Designing a minibinder for a peptidyl-prolyl cis-trans isomerase

The target was a peptidyl-prolyl cis-trans isomerase.

Target sequence: MATTTPSGLQIDDVQTGSGAEAKAGRSVQVHYTGWLHDPKAPNGRGQKFDSSKDRNDPFEFSLGAGMVIRGWDEGVQGMKEGGVRVLTIPAELGYGARGAGGVIPPNATLVFEVELLKA

Starting binder: MNKREIIEKILEIAEEIRREGIKEDPRITLKRLAKKHGVPKEYRSMAVDLILALIRGEAPPPGFEFDEDNPEFMKLMKKAKKIIEEIKELLQ

Here is the predicted structure of the unmutated complex.
Amino acid sequence: MATTTPSGLQIDDVQTGSGAEAKAGRSVQVHYTGWLHDPKAPNGRGQKFDSSKDRNDPFEFSLGAGMVIRGWDEGVQGMKEGGVRVLTIPAELGYGARGAGGVIPPNATLVFEVELLKA
Amino acid sequence: MNKREIIEKILEIAEEIRREGIKEDPRITLKRLAKKHGVPKEYRSMAVDLILALIRGEAPPPGFEFDEDNPEFMKLMKKAKKIIEEIKELLQ
């Protein structure tokens, strides 16, 4: 069952990992798939716009450093290695009113499935 | 490393590709060059995927937010895009 944080981030722990915990200030490595949210689509997953799995190249980043959208910096914290979370990210925690080029429209809510590979 | 520093490293990587060309898979080459130019391990995915997104007109990596209200950042981005356009056939 999904929970909503005070920021408006919706987190659904699909699978709880058993390894190291992702903490702010540390590097993490994930696989992810991102969709535009569509309430009429199955599980809210509209158009897929990106996936690290499609290029077979896990994504590594410094958690809590402000280099990723805020929904990720908040939503990945507390995951354990092997875990899978689905993050439904309101636009203010994603790409905002500006969107991203021709791919992410203004004010888009995003859905990400994130698998923590290494923390 | 901040967003400006990432773009500066992208410029260094693009300049090397312009001078030397590419002999292997673009993604492998970009990761090797990111390491060579001092991009810390936790920022290499961002640097590589941003270069490829700029070439392909795709969404930026899911963590990268352009600082479009910062004139100095946008000037650096324009310079990076210009060099990347010159080398884009080498990266496809």

All structures and changes in binding described here were predicted computationally, and none was confirmed by measurement.

With Asp49Glu and Pro61Ser, the modelled complex seemed far more tightly bound, and this variant became the current lead. In the binder's third helix, Glu49 kept the salt bridge to target Arg55, and its extra methylene let it reach target Phe59. In the following loop, Ser61 traded proline's contact with Phe59 for a hydrogen bond to target Asp50. Either substitution could have supplied the gain.

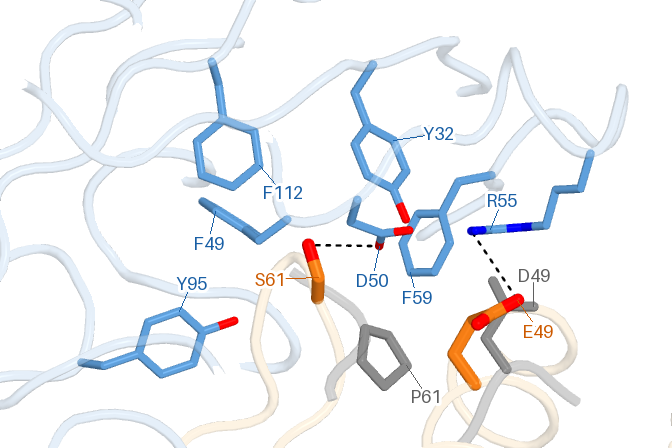
Pro61Ser and Asp49Glu near target Asp50, Arg55 and Phe59, with old side chains gray, new ones orange and target residues blue. Each close-up shows one of several predicted models, with close polar atoms joined by dashes; the discussion ignores those that don't recur across predictions.

Our model estimated that Arg27Gln, Gly63Trp and Glu68Gln together sharply diminished binding. The two glutamines gave up salt bridges, from the binder's second helix to target Asp57 and from its loop to target Arg98. Trp63 found target Tyr32 and Phe59, but binder Phe64 next door lost target Met67. The added aromatic surface apparently could not offset these losses.

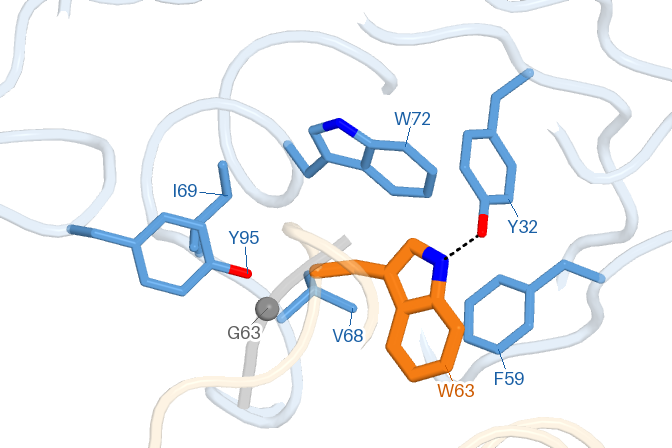
Gly63Trp with target Tyr32, Phe59, Trp72 and Tyr95.

The expected effect of Ser61Val and Pro62Val on affinity was strongly detrimental. Val61 lay against target Phe49 and Asp50 but had no hydroxyl to offer the aspartate. Val62 still reached target Phe59 and Trp72, yet lost proline's contact with target Val68 and the backbone hydrogen bond to target Ile69. Two β-branched residues may have suited this loop's shape poorly.

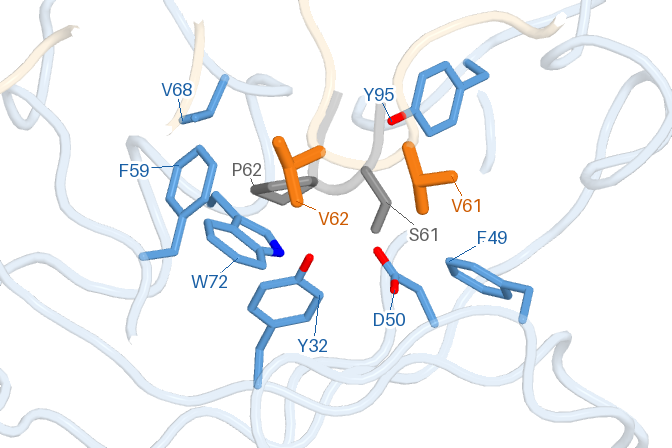
Pro62Val and Ser61Val among target Phe49, Asp50, Phe59, Val68 and Trp72.

With Ile6Leu and Phe73Asp, the predicted complex seemed about as tightly bound as the current lead, and neither was kept. Leucine in the first helix met target Met67 just as isoleucine had, while position 73, in the fourth helix, had no consistent target contact with either side chain.

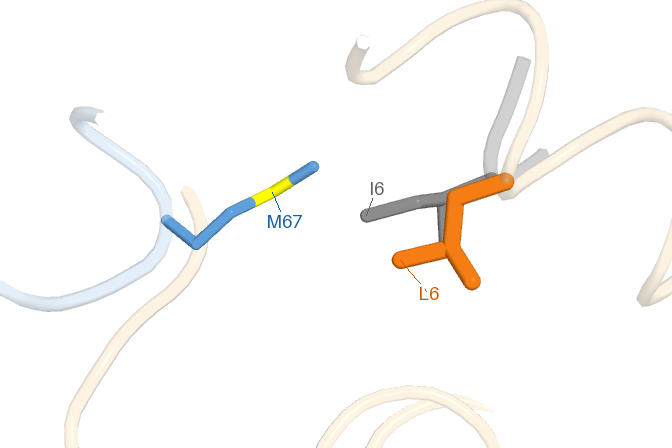
Ile6Leu beside target Met67.

Lys3Met and Glu49Thr were estimated to weaken binding greatly. Binder Lys3 had rested against target Met67, and Glu49 had paired with target Arg55. The variant could not be placed reliably on the target, so its contacts were unknown, although a short, neutral threonine could not have maintained that salt bridge.

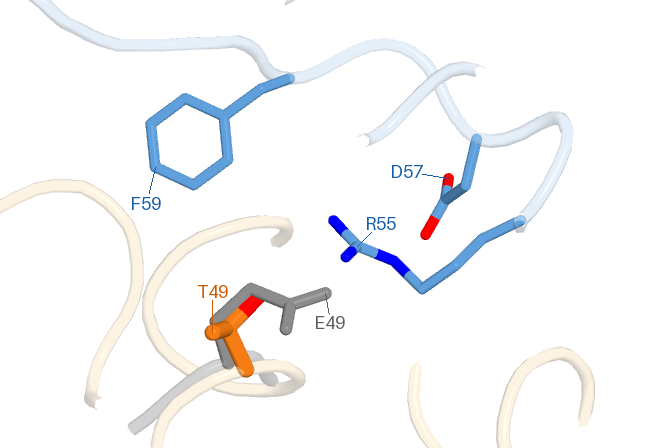
Glu49Thr with target Arg55, Asp57 and Phe59.

For Ile6Phe, Ala53Tyr, Glu65Pro and Asn70Asp, the predicted effect was beneficial, and all four passed into the current lead. Pro65 exchanged a salt bridge with target Arg70 for contacts along target Gly66, Met67 and Val68, perhaps also stiffening the binder's loop. Phe6 retained target Met67, Tyr53 in the third helix just grazed target Gly101, and Asp70 made no lasting contact. Their separate contributions were unresolved.

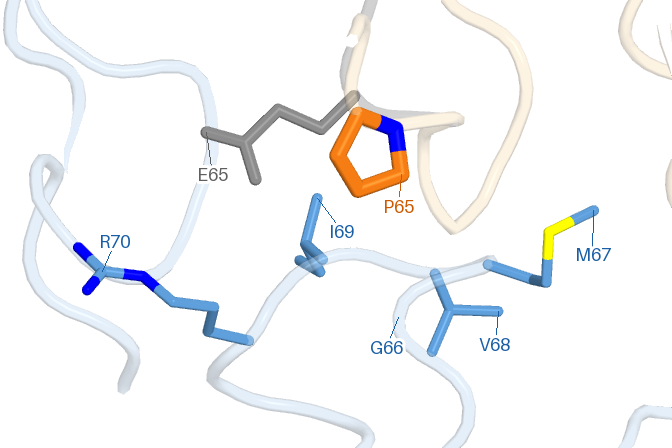
Glu65Pro alongside target Gly66, Met67, Val68 and Arg70.

With Phe64Met and Glu68Gln, the modelled complex seemed much more loosely bound. Met64 only brushed target Met67, where the aromatic ring had sat firmly, and neighbouring binder Pro65 lost target Gly66 and Val68. Gln68 hydrogen-bonded to target Arg98 but lacked the charge for a salt bridge. Both ends of this loop segment had probably loosened.

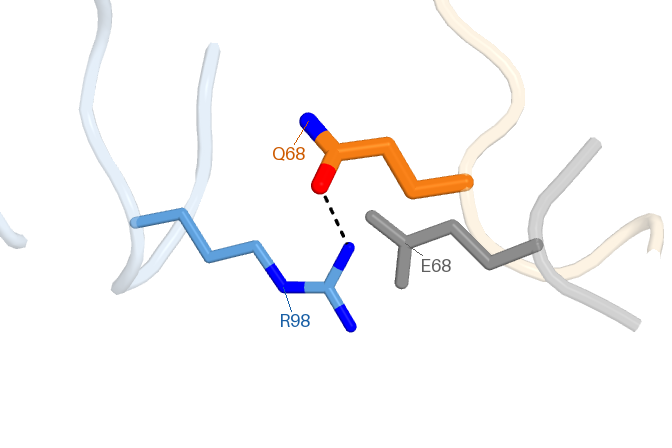
Glu68Gln and target Arg98.

Our model estimated that Glu49Asp, Glu58Gly, Ser61Pro and Pro65Leu left binding essentially unchanged, so the current lead stood. Asp49 held target Arg55 but no longer reached Phe59, and Gly58 stayed peripheral. Pro61 made a backbone hydrogen bond to target Tyr95, while Leu65 shifted onto target Ile69 and Tyr95. Since positions 49 and 61 had returned to their starting residues, the earlier gain seemed to depend on context, or the new contacts compensated.

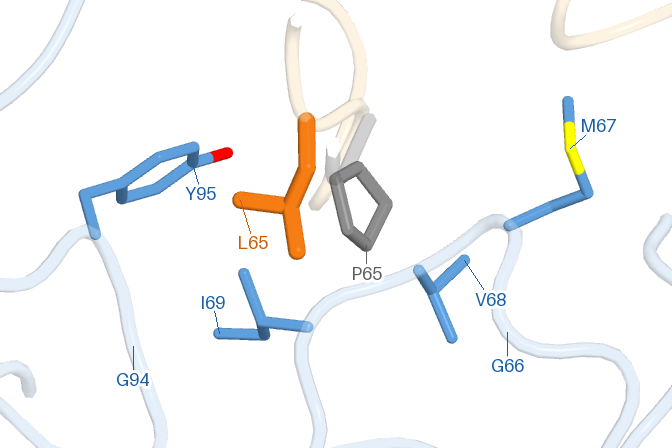
Pro65Leu near target Met67, Val68, Ile69 and Tyr95.

The expected effect of Met46Gly alone was detrimental. Methionine in the third helix had leaned on target Phe59, which glycine scarcely reached, and binder Pro65 also lost target Gly66. Removing a hydrophobic contact while introducing a poor helix former was a plausible cause.

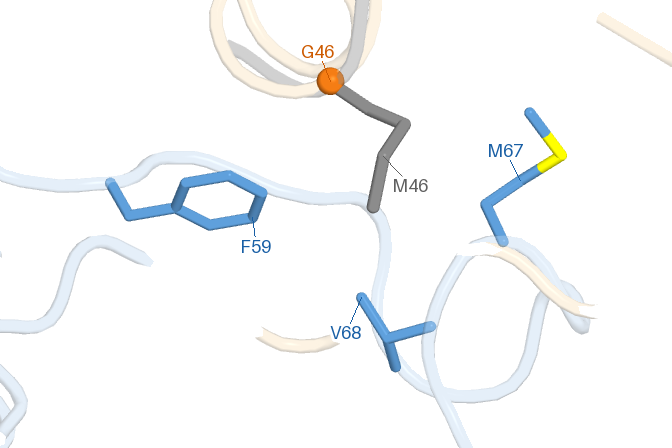
Met46Gly with target Phe59, Met67 and Val68.

With Met46Gly, Ile55Ala and Phe66Pro together, the predicted complex seemed more tightly bound, and this became the current lead. Gly46 again offered target Phe59 very little. Neither helical position 55 nor loop position 66 engaged the target steadily, before or after, but binder Phe64 gained a backbone hydrogen bond to target Met67. As glycine alone had been unfavorable, one or both companions presumably helped indirectly, perhaps by reshaping the loop.

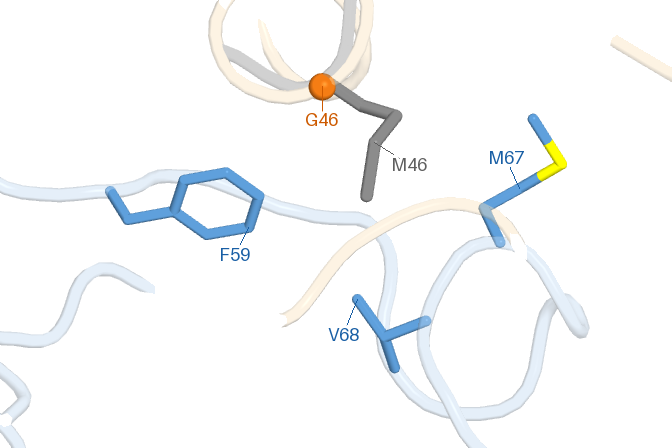
Met46Gly in this variant, with target Phe59, Met67 and Val68.

Arg27Trp, Glu42His and Phe64Val were estimated to reduce binding substantially. Trp27 lay against target Arg55 and Asp57 but forfeited the salt bridge to the latter. His42, in the third helix, kept target Ser27, Phe61 and Ser62 and added Glu60, while the smaller Val64 preserved its contacts with target Met67. The lost charge pair was the most visible cost, though it was not isolated.

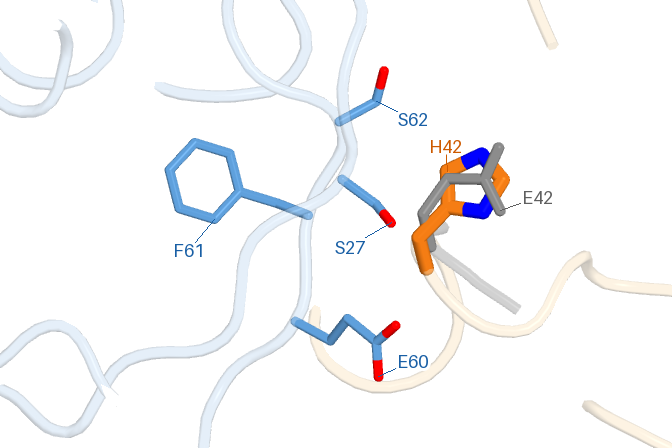
Glu42His beside target Ser27, Glu60, Phe61 and Ser62.

The predicted effect of Lys78Arg was beneficial, and it was carried into the current lead. This fourth-helix position made no steady target contact as either residue. Elsewhere, binder Lys41 settled against target Glu60 and binder Pro65 against target Tyr95, but the contacts did not explain how this conservative substitution acted.

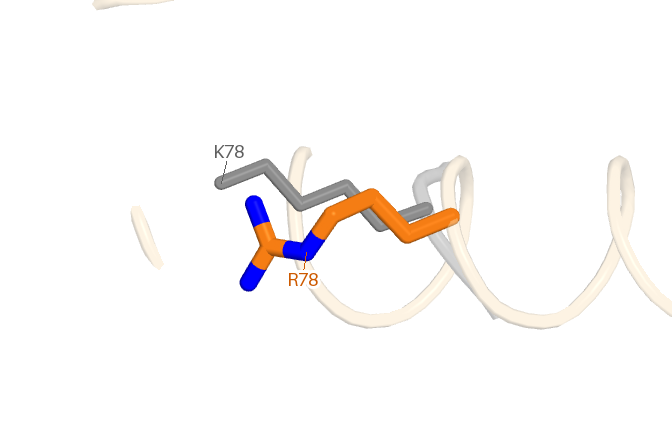
Lys78Arg, with no target residue close enough to be drawn.

With Lys31Tyr, the modelled complex seemed far more loosely bound. Lysine in the second helix had formed a salt bridge with target Asp57, whereas tyrosine found no stable partner. Binder Ser61 also lost its hydrogen bonds to target Tyr32 and Asp50. This single substitution argued for a positive charge opposite Asp57.

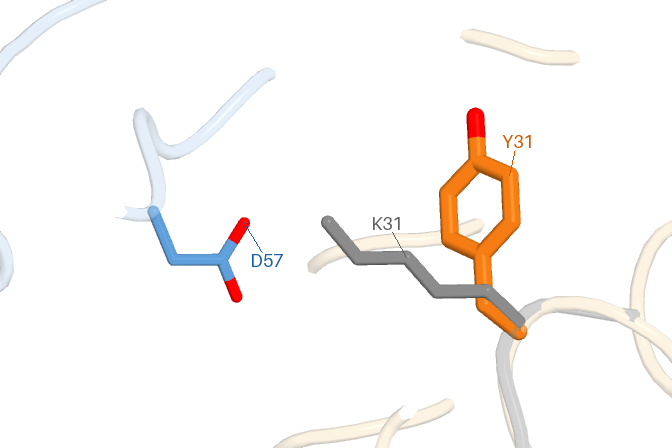
Lys31Tyr and target Asp57.

Our model estimated that Glu68Asp diminished binding. Glutamate had both lain along target Arg98 and formed a salt bridge with it, and aspartate did neither. Binder Ser61 and Pro62 also shed some contacts. With the charge unchanged, the likely problem was reach, one methylene being enough to matter.

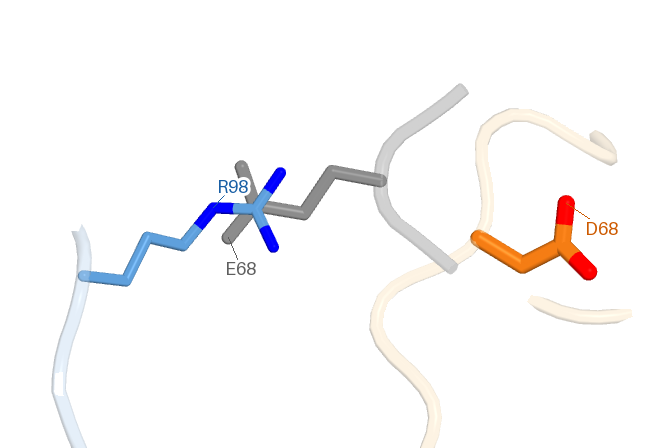
Glu68Asp and target Arg98.

For Tyr53Phe and Pro65Tyr, the expected effect was detrimental. In the current lead, Tyr53 hydrogen-bonded to the backbone of target Gly101. Phenylalanine still touched Gly101 and added target Ala100, but without a hydroxyl it lost that bond. Tyr65 met target Val68, whereas proline had met Tyr95. Either the missing bond or the altered loop could have been responsible.

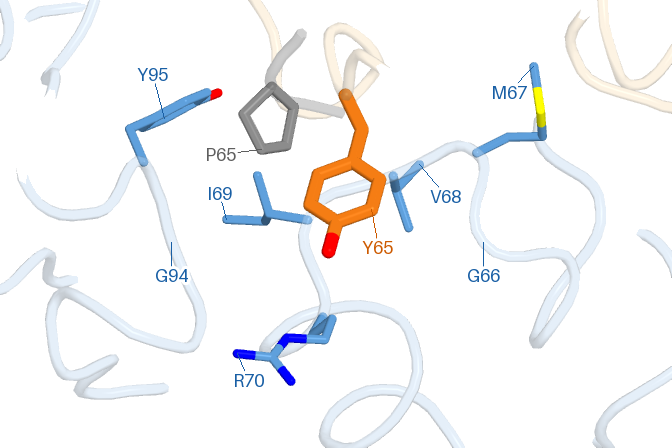
Pro65Tyr near target Val68, Arg70 and Tyr95.

With Glu42Asp and Glu58Gln, the predicted complex seemed just as tightly bound, and the current lead was retained. Asp42 kept glutamate's contacts and added hydrogen bonds to target Ser27 and the backbone of target Ser62, but binder Ser61 lost target Phe49 and Phe112, possibly cancelling any benefit. Loop position 58 only skimmed target Val103 in both forms.

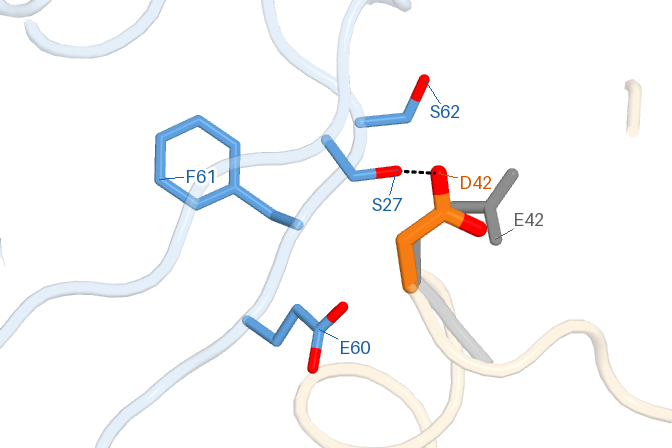
Glu42Asp beside target Ser27, Glu60, Phe61 and Ser62.

Pro62Trp and Glu68Trp were estimated to weaken binding. Trp62 kept target Phe59, Trp72 and the backbone bond to Ile69, but lost Tyr32 and Val68, and binder Pro60 came away from target Tyr95 and Ala100. The indole may have been too bulky for proline's niche. Trp68 stayed against target Arg98 without the salt bridge.

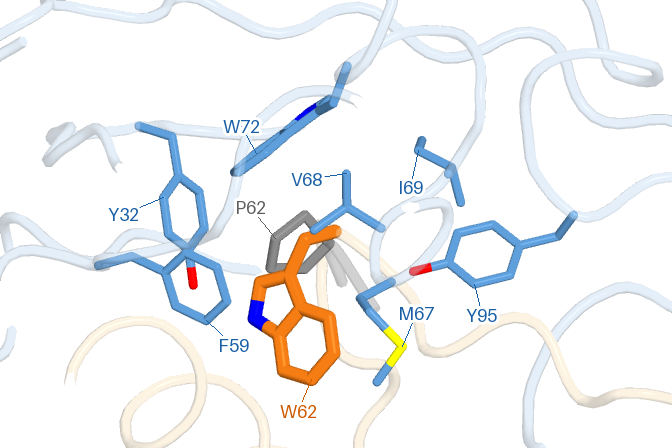
Pro62Trp among target Tyr32, Phe59, Val68, Ile69 and Trp72.

The predicted effect of Lys3Arg, Glu49Ala, Tyr53Lys and Glu58Asp was strongly detrimental. Ala49 lost the salt bridge to target Arg55 and most of the contact with Phe59, while Lys53 no longer engaged target Gly101. Arg3 gained a hydrogen bond to the backbone of target Gly66, and Asp58 remained marginal. The two losses on the third helix probably dominated.

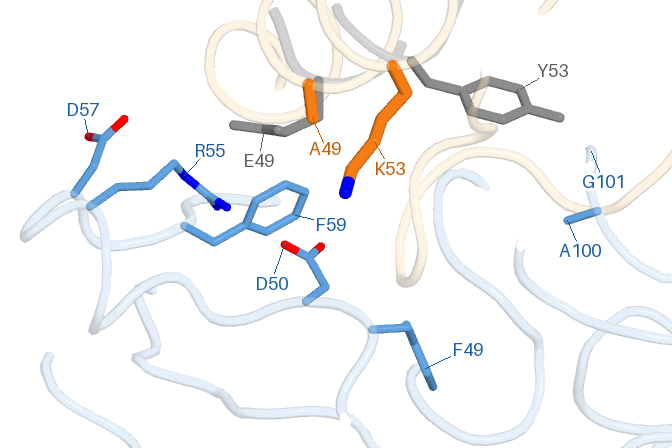
Glu49Ala and Tyr53Lys with target Arg55, Phe59 and Gly101.

With Tyr43Phe, the modelled complex seemed more loosely bound. Both rings, in the third helix, rested against target Ser62 and Met67, so the local contacts did not account for the difference. Binder Glu42, Pro62 and Gly63 each lost a contact, suggesting that removing the hydroxyl subtly altered how the binder sat.

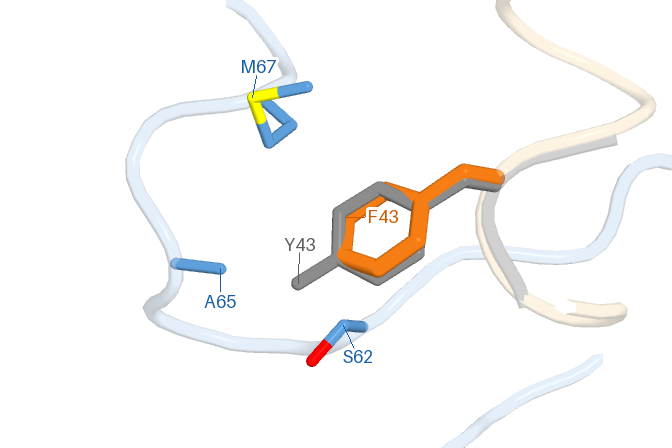
Tyr43Phe with target Ser62, Ala65 and Met67.

The best design overall was the lead that emerged with Lys78Arg, which also carried Ile6Phe, Met46Gly, Asp49Glu, Ala53Tyr, Ile55Ala, Pro61Ser, Glu65Pro, Phe66Pro and Asn70Asp. It had a confidently modelled interface and was predicted to bind far better than the starting binder.

Final binder: MNKREFIEKILEIAEEIRREGIKEDPRITLKRLAKKHGVPKEYRSGAVELILYLARGEAPSPGFPPDEDDPEFMKLMRKAKKIIEEIKELLQ

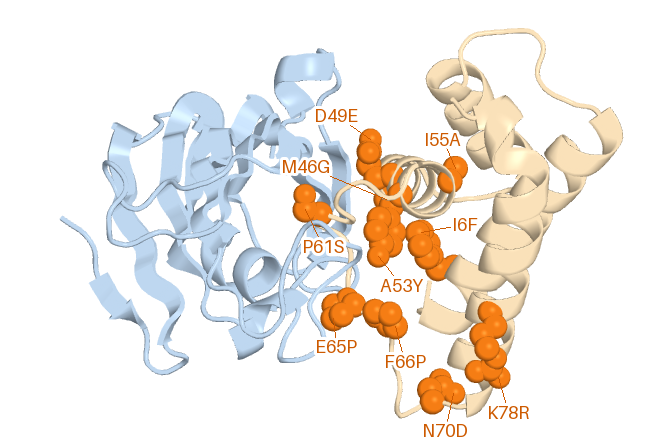
The whole final complex, with the target pale blue, the binder pale orange and side chains that differ from the start as orange spheres.

The predictions favored a binder that met this target's charges with complementary side chains of sufficient length. The clearest cases, each tested alone, were binder Lys31 opposite target Asp57 and binder Glu68 opposite target Arg98. Combined substitutions also supported binder Arg27 for target Asp57 and an acid at binder position 49 for target Arg55, where glutamate was retained and aspartate was tolerated in one setting. Binder Lys41 and Ser45 engaged target Glu60 but were never varied.

The predictions also favored a compact binder loop, with Pro62 nestled among target Tyr32, Phe59, Val68 and Trp72, and Gly63 and Phe64 making backbone hydrogen bonds to target Tyr95 and Met67. Serine at binder position 61 and proline at 65 served well, though a variant replacing both fared similarly. Target Met67 was covered by hydrophobic side chains from binder positions 6, 43 and 64, with tyrosine preferred over phenylalanine at 43, while binder Tyr53 offered its hydroxyl to target Gly101. The changes to avoid, on these predictions, were neutralizing the salt-bridging residues, shortening Glu68, crowding positions 62 and 63, and removing Met46 without accompanying substitutions.